Side-chain swaps in a nanobody against a BEACH domain-containing protein

The target was a BEACH domain-containing protein from Actinomycetes, possibly a single domain of it.

Target sequence: MQLITAFDTAFGEFDRLVHEVRDDQWHAATPCADWSVRELVNHLVSEHLWAPHLLGGATLEDVGDRFDGDVLDGDPVLAWERAATASYPAFHREGALRGPVHVTGGEVPAPVYGWQMTADLAVHAWDLARGIEAEVIIPDELARTLHEQAEPEIPADGLPGLFGPPVEVPSSASPQDRLLALLGRRP

Starting nanobody, numbered sequentially rather than by an antibody scheme: QVQLVESGGGMVQPGGSLRLSCAASGFIIRRSDMSWVRRAPGKGPEWVSYILPVDDELIYADSVKGRFTISRDNAKNTLYLQMNSLKPEDTALYYCARFFLYGKKLYAYWGQGTQVTVSS

Structure prediction before any mutation:
């Protein structure tokens, strides 16, 4: 599966779900133990405010703490729309996926960053859907691709501070359920 | 146990060639994001080449593009870096790395490195 197709699929699903959040759901719990719906959306807004800078070659020092803390203010959906309007074109600009992206600990190729952002969008779309009691669609090809990328890197005990240990699933589990279970979710 | 063991470094004249090897154990190299990283004297780490499992994408830094070739042998669980047309500025300690990006933080396993010295 090509990266930009995967990104567009995950981005569209998360965007759809953000627009489905009702006013009384922003403080609902999500499968992310430390995050309400509002906090989960704040994470995604912050990451997508970062994306144009990182894809443009900025260092972490260049951006500083600009996107730390609460980036939603009084209108979370508008905040997401503004971040999305900056981030989506940044990934689609000619040459955007060439060269390095500066991260904590060094540099990575832009496609590595793009796949991480795709995974972040897809997995957190599921978390958001659970928080607002909505349906999520992670197509089988996308779920298999993300699972294949993540599986070799996930320790048996999970990544402390990030997600818990992989959860067992039946041999008949869907690609979506296998991906979420690998990342410590209970589908 | 994840282990990475680099070899194939040495001294070479400008314009020469070397082939670096990285024997991996404790994980399947075919399914992992792998790279070669170098550290020149007095400088920080520089990523020079990547091989990604998705679509077997090969990525090179501009400074080595056209001269270096990354590859792997899945049967031997070994990563390679073929270095041609070597220059004095390629002198560095070369590391094999298995890496994983989560958020904006890079997690990596490194070998001990193999020295490449290019001198006239």
């Amino acid at each position: 599966m090509q990266l930009i197709t995967a990104f567009d699929t995950a981005f569209g699903e998360f965007d759809r779900l953000v627009h489905e959040v009702r006013d009384d759901q922003w403080h609902a719990a999500t499968p992310c133990a430390d995050w309400s719906v509002r906090e989960l959306v704040n994470h995604l807004v912050s990451e997508h405010l970062w994306a144009p800078h990182l894809l443009g070659g900025a260092t972490l020092e260049d951006v500083g703490d600009r996107f730390d803390g609460d980036v939603l203010d009084g209108d979370p959906v508008l905040a997401w729309e503004r971040a999305a309007t900056a981030s989506y074109p940044a990934f689609h600009r000619e040459g955007a996926l060439r060269g390095p992206v500066h991260v904590t600990g060094g540099e990575v190729p832009a496609p590595v960053y793009g796949w991480q952002m795709t995974a972040d969008l897809a997995v957190h779309a599921w978390d958001l859907a659970r928080g607002i009691e909505a349906e999520v669609i992670i197509p089988d090809e996308l779920a298999r691709t993300l699972h294949e990328q993540a599986e070799p890197e996930i320790p048996a005990d999970g990544l402390p501070g990030l997600f818990g240990p992989p959860v067992e699933v039946p041999s008949s589990a869907s690609p979506q359920d296998r991906l979420l279970a690998l990342l410590g979710r209970r589908p | 146990q994840v282990q990475l063991v680099e070899s194939g470094g040495g001294m070479v004249q400008p314009g020469g060639s070397l082939r670096l090897s990285c024997a991996a154990s404790g994980f399947i190299i075919r399914r992992s994001d792998m790279s070669w990283v170098r550290r020149a004297p007095g400088k920080g780490p520089e990523w020079v080449s990547y091989i990604l499992p998705v679509d077997d994408e090969l990525i090179y830094a501009d400074s080595v593009k056209g001269r270096f070739t990354i590859s792997r042998d899945n049967a031997k669980n070994t990563l390679y870096l073929q270095m041609n047309s070597l220059k004095p500025e390629d002198t560095a300690l070369y590391y094999c790395a298995r890496f994983f990006l989560y958020g904006k933080k890079l997690y990596a396993y490194w070998g001990q490195g193999t020295q490449v010295t290019v001198s006239s």

All structures and changes in binding were computed from modelled interfaces, and none was measured.

The first candidate, Arg31→Tyr in CDR1, was a step backward in predicted binding from the starting nanobody, which served as the reference. Arg31 had formed a salt bridge with target Glu151 and rested against target Pro152. Tyrosine lacks the charge for that bridge, but the variant could not be placed reliably, so its contacts remained unknown.

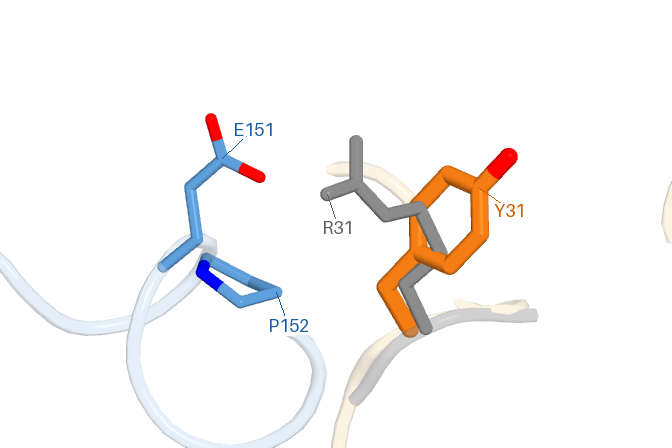
Arg31→Tyr beside target Glu151 and Pro152, with the old side chain gray, the new one orange and target residues blue. Only one of the repeated predictions is pictured each time, with dashes for its possible hydrogen bonds; only those that persist from model to model count as bonds in the text.

Tyr50→Arg in CDR2 was a probable impairment to binding. The tyrosine had hydrogen-bonded to the backbone of target Glu107 and lain against Val108 and Pro109 on the same strand. No dependable arrangement emerged for the variant, though a flat ring plausibly suited this nonpolar surface better than a flexible, charged chain.

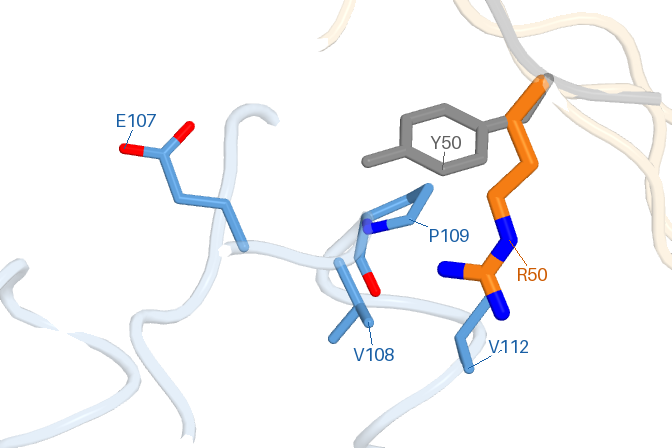
Tyr50→Arg, laid onto the earlier design's pose, with target Glu107, Val108, Pro109 and Val112.

Under Arg31→Lys, modelled binding was essentially unaffected. Lysine kept the positive charge and the contact with target Pro152, although the bridge to Glu151 disappeared, as did binder Tyr50's contact with target Val108. Given the earlier tyrosine result, charge may have mattered more here than a particular salt bridge. The reference kept Arg31.

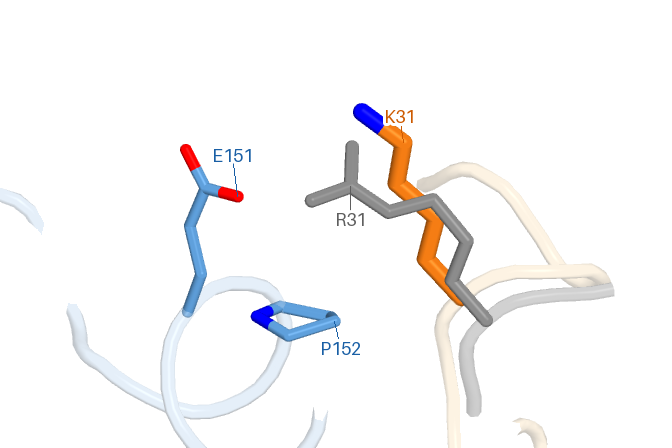
Arg31→Lys with target Glu151 and Pro152.

The Leu101→Gln variant, altered in CDR3, was predicted to underperform the reference by a wide margin. Leu101 had nestled among target Val103, Val112, Tyr113 and Gln116. The new complex was too uncertain to read, but burying a polar amide in such a largely hydrophobic pocket would probably be costly.

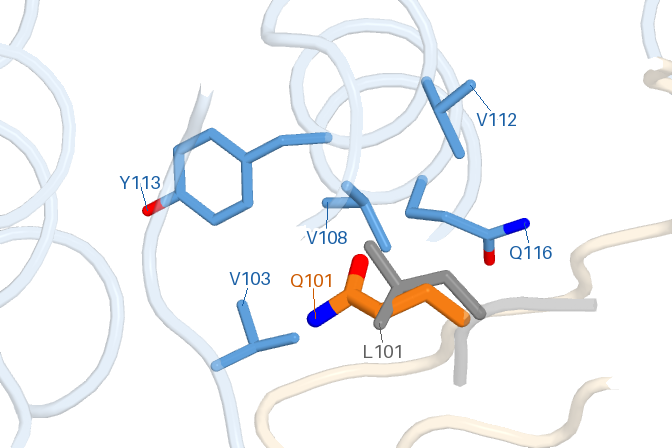
Leu101→Gln among target Val103, Val108, Val112, Tyr113 and Gln116.

In terms of computed binding, Lys104→Ser in CDR3 was a step backward. Lysine had paired its charged tip with target Glu47 and laid its chain against target Trp50 and Leu54, while its backbone hydrogen-bonded to that of target Thr104. The model gave no trustworthy placement for the variant, but serine was presumably too short to replace either side-chain interaction.

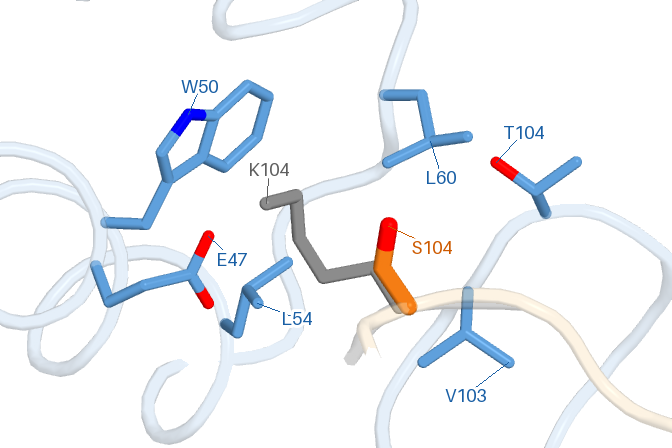
Lys104→Ser with target Glu47, Trp50, Leu54 and Thr104.

Leu101→Tyr was a probable impairment, and a large one. The swap put a bulky ring where leucine had fitted between target Val103, Val112, Tyr113 and Gln116, and the resulting geometry was unresolved. Together with the glutamine result, this suggested a pocket selective for both shape and nonpolar character.

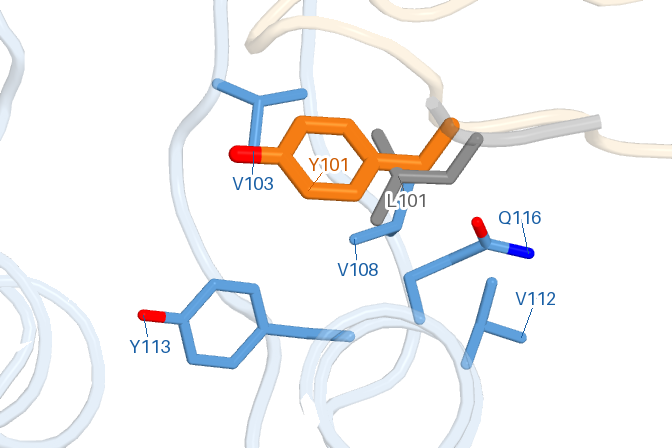
Leu101→Tyr among target Val103, Val108, Val112, Tyr113 and Gln116.

With Tyr102→Val in CDR3, expected binding stayed about the same. Tyrosine had touched target Leu162 and Phe163, whereas valine reached only Leu162, and binder Tyr50 lost its contact with target Val108. A smaller hydrophobic group apparently sufficed against this target loop. The swap was not carried forward.

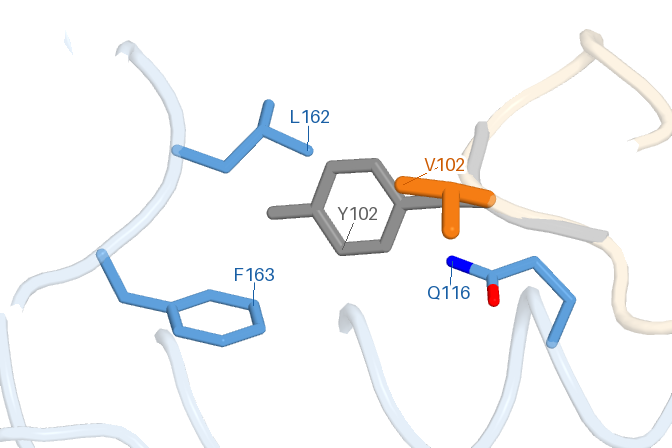
Tyr102→Val with target Gln116, Leu162 and Phe163.

The Lys104→Arg variant outperformed the reference in predicted binding. Arginine preserved the salt bridge to target Glu47, the packing against Trp50 and Leu54 and the backbone pairing with Thr104. Its backbone made a further hydrogen bond to target Thr104, while binder Tyr50 parted from target Val108. Unlike serine, arginine retained length and charge, and its broad guanidinium group may have suited the site better than lysine's amine. This candidate became the reference.

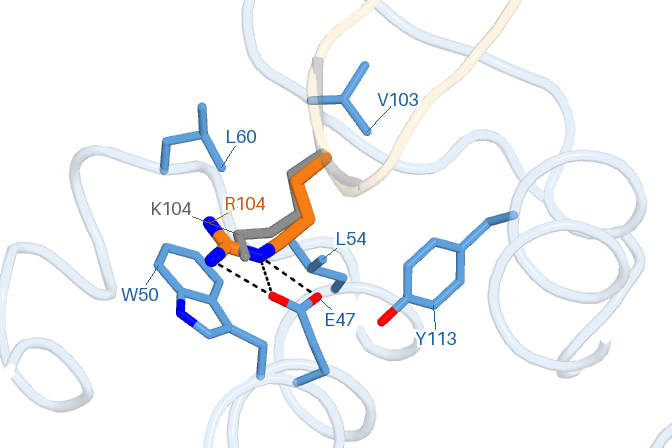
Lys104→Arg with target Glu47, Trp50, Leu54 and their neighbours.

For modelled binding, Arg98→Gly in CDR3 was a step back from the new reference. Arg98 had made a salt bridge with target Glu153 and a hydrogen bond to the backbone of target Pro152. The variant's position was uncertain, but glycine has no side chain to supply either interaction and might also have loosened the loop.

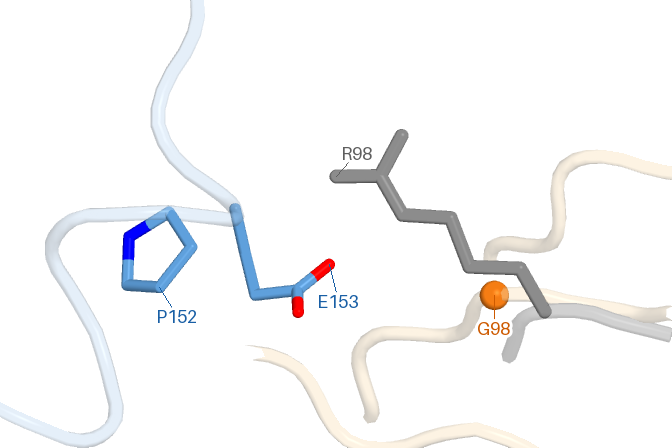
Arg98→Gly with target Pro152 and Glu153.

Ser32→His in CDR1 was a probable improvement. Serine had only grazed target Glu153, whereas histidine hydrogen-bonded to it and packed against the adjacent Pro152. Binder Tyr50 also regained target Val108. The imidazole ring seemed to offer both the reach and the polar group that this spot required. His32 joined Arg104 in the reference.

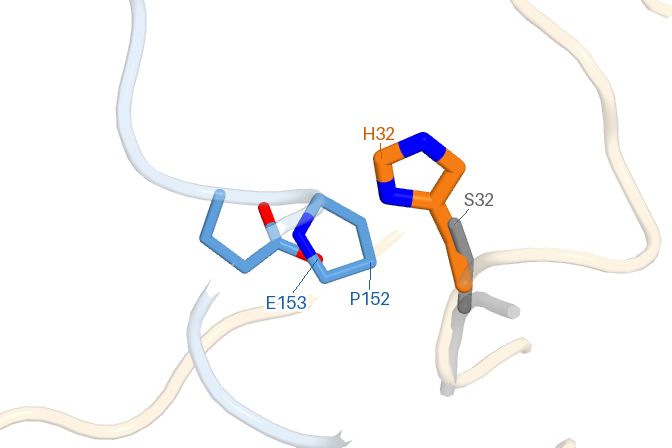
Ser32→His with target Pro152 and Glu153.

Under Arg98→Asn, predicted binding was worse. The salt bridge to target Glu153 gave way to a marginal contact, and binder Tyr50 lost target Val108. New packing between binder His32 and target Glu153 evidently did not compensate. Both replacements of Arg98 pointed to a need for a long, positive side chain.

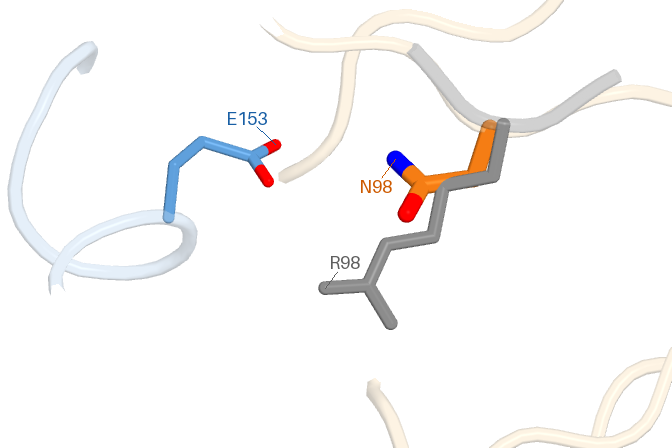
Arg98→Asn with target Glu153.

The His32→Tyr variant fell far short of the reference in computed binding. Tyrosine lay against target Pro152 and Glu153 and hydrogen-bonded to the Pro152 backbone, but gave up histidine's hydrogen bond to Glu153. The identity of the bonding partner may therefore have mattered, although the contacts did not account for so large a loss.

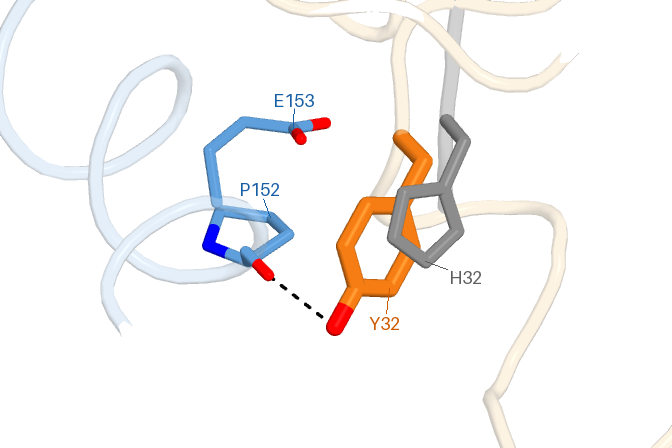
His32→Tyr with target Pro152 and Glu153.

In terms of predicted binding, Pro53→Lys in CDR2 was a large improvement over the reference. Proline had made no consistent contact, while lysine lay against target Gln149 and hydrogen-bonded to its backbone. Packing shifted elsewhere too: binder Leu52 gained target Pro109, and binder Phe99 gained target Val108 and Pro109, as binder Tyr50 and Leu106 let go of Val108. The benefit could have come from the new bond, from a positive charge near acidic target residues, or from freeing the loop of proline's constraint. Lys53 was carried forward with His32 and Arg104.

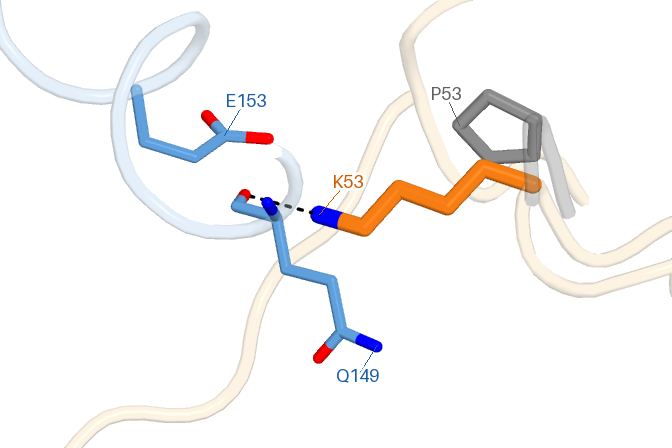
Pro53→Lys with target Gln149 and Glu153.

Tyr107→Lys in CDR3 was a probable impairment. In the reference, the tyrosine had leaned on target Leu162, but lysine found no lasting partner. Binder Leu52 also lost target Pro109, while binder Leu106 picked up target Gly106. Removing a ring from a hydrophobic neighbour was the likely cost.

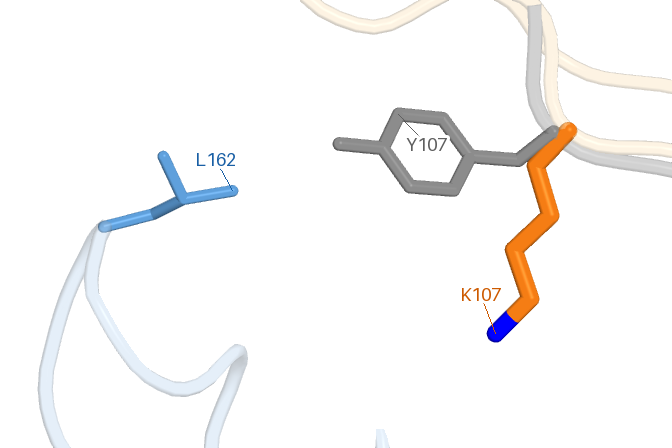
Tyr107→Lys with target Leu162.

With His32→Trp, modelled binding was worse. Tryptophan covered target Pro152 and Glu153 without a hydrogen bond. Glu153 formed its salt bridge with binder Lys53 instead of Arg98, and binder Tyr107 lost target Leu162. Both larger rings tried at position 32 thus lacked histidine's bond to Glu153, suggesting that extra packing was no substitute for it.

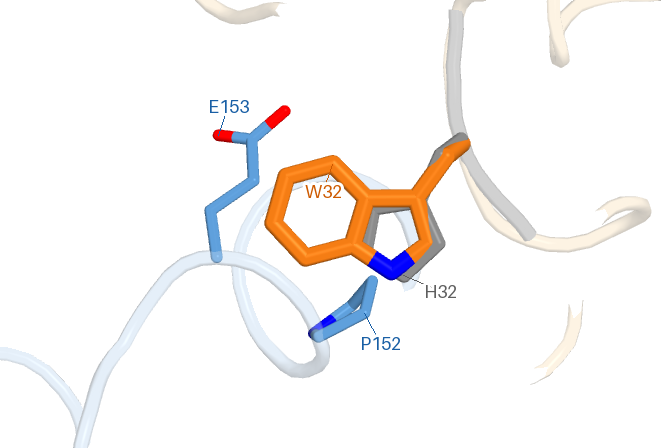
His32→Trp with target Pro152 and Glu153.

The Asp33→Phe variant, altered in CDR1, was predicted to underperform the reference severely. Aspartate had merely brushed target Val112, and phenylalanine did little more, skimming Val112 and Gln149. However, binder Leu52 lost target Pro109 and Val112, and binder Tyr107 lost target Leu162. The bulky ring may have disturbed the surrounding loops, which is one way a residue with little direct contact can matter.

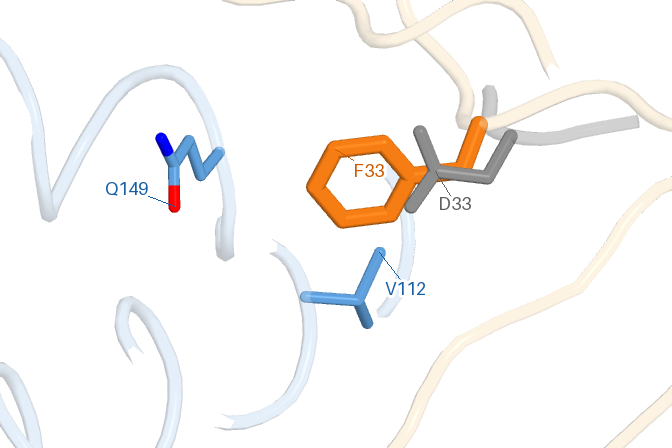
Asp33→Phe with target Val112 and Gln149.

For expected binding, Tyr107→Asp was a long step backward. Like lysine, aspartate abandoned target Leu162 and made no stable contact. Binder Leu52 and Arg104 lost packing against target Pro109 and Glu47, respectively, and new contacts from binder Trp47, Lys53 and Ile59 did not rescue the candidate. Aspartate may have fared worse than lysine because it brought a negative charge toward an acidic target.

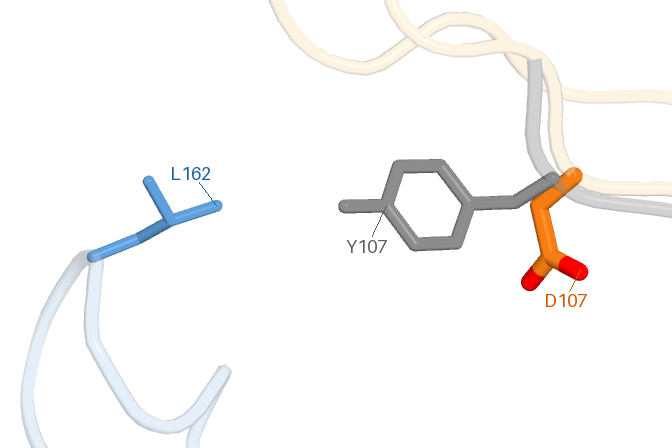
Tyr107→Asp with target Leu162.

Tyr50→Arg, now tried on the reference carrying His32, Lys53 and Arg104, was a probable impairment of large size. Arginine kept tyrosine's contact with target Pro109 and added a hydrogen bond to the backbone of target Glu107. Binder Lys53 gained a salt bridge to target Glu153 and binder Leu106 regained target Val108, while binder Arg104 lost its packing against target Glu47. These contacts did not explain the decline. The cost of stripping water from a charged group beside a nonpolar strand would fit both tests of this swap.

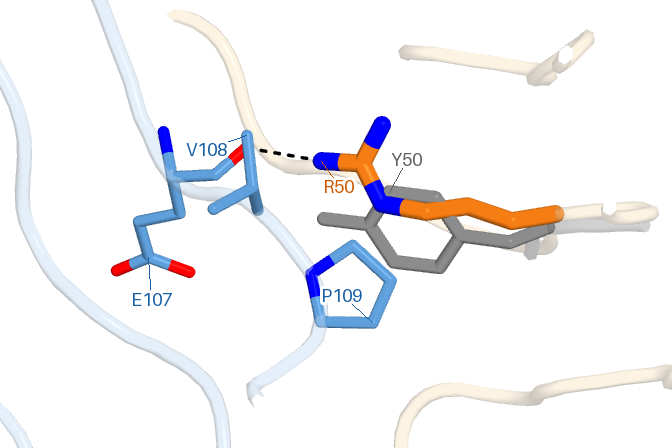
Tyr50→Arg with target Glu107, Val108 and Pro109.

The best design overall combined Ser32→His, Pro53→Lys and Lys104→Arg. It had a confidently modelled interface and was predicted to bind far better than the starting nanobody.

Final sequence: QVQLVESGGGMVQPGGSLRLSCAASGFIIRRHDMSWVRRAPGKGPEWVSYILKVDDELIYADSVKGRFTISRDNAKNTLYLQMNSLKPEDTALYYCARFFLYGRKLYAYWGQGTQVTVSS

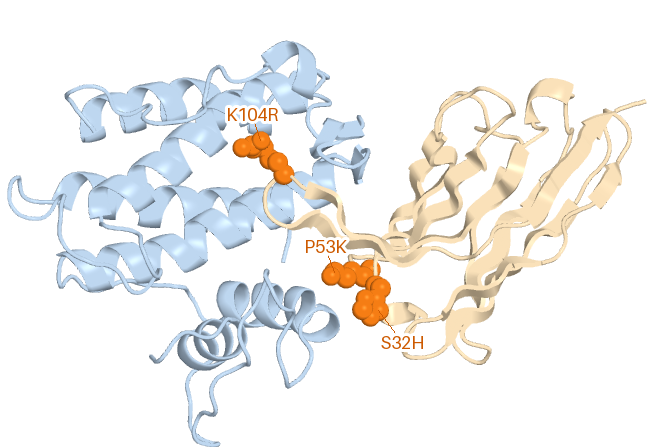
The whole final complex, with the target pale blue, the binder pale orange and the side chains that differ from the start as orange spheres.

The predictions favored a binder with a hydrophobic centre and positively charged edges. At the centre, they preferred leucine at binder position 101, in the pocket lined by target Val103, Val108, Val112, Tyr113 and Gln116. They also preferred tyrosine at 50 against target Pro109 and at 107 against target Leu162, while position 102 accepted either tyrosine or valine. Binder Leu52 and Phe99 added packing, and the backbones of Arg104 and Leu106 paired with target Thr104.

Around that centre, the model favored arginine at binder position 104 for target Glu47, arginine at 98 and histidine at 32 for target Glu153, lysine at 53 for target Gln149, and either arginine or lysine at 31. It disfavored short, neutral residues at 98 and 104, a polar or aromatic replacement at 101, charges at 50 and 107, and large aromatic rings at 31 through 33.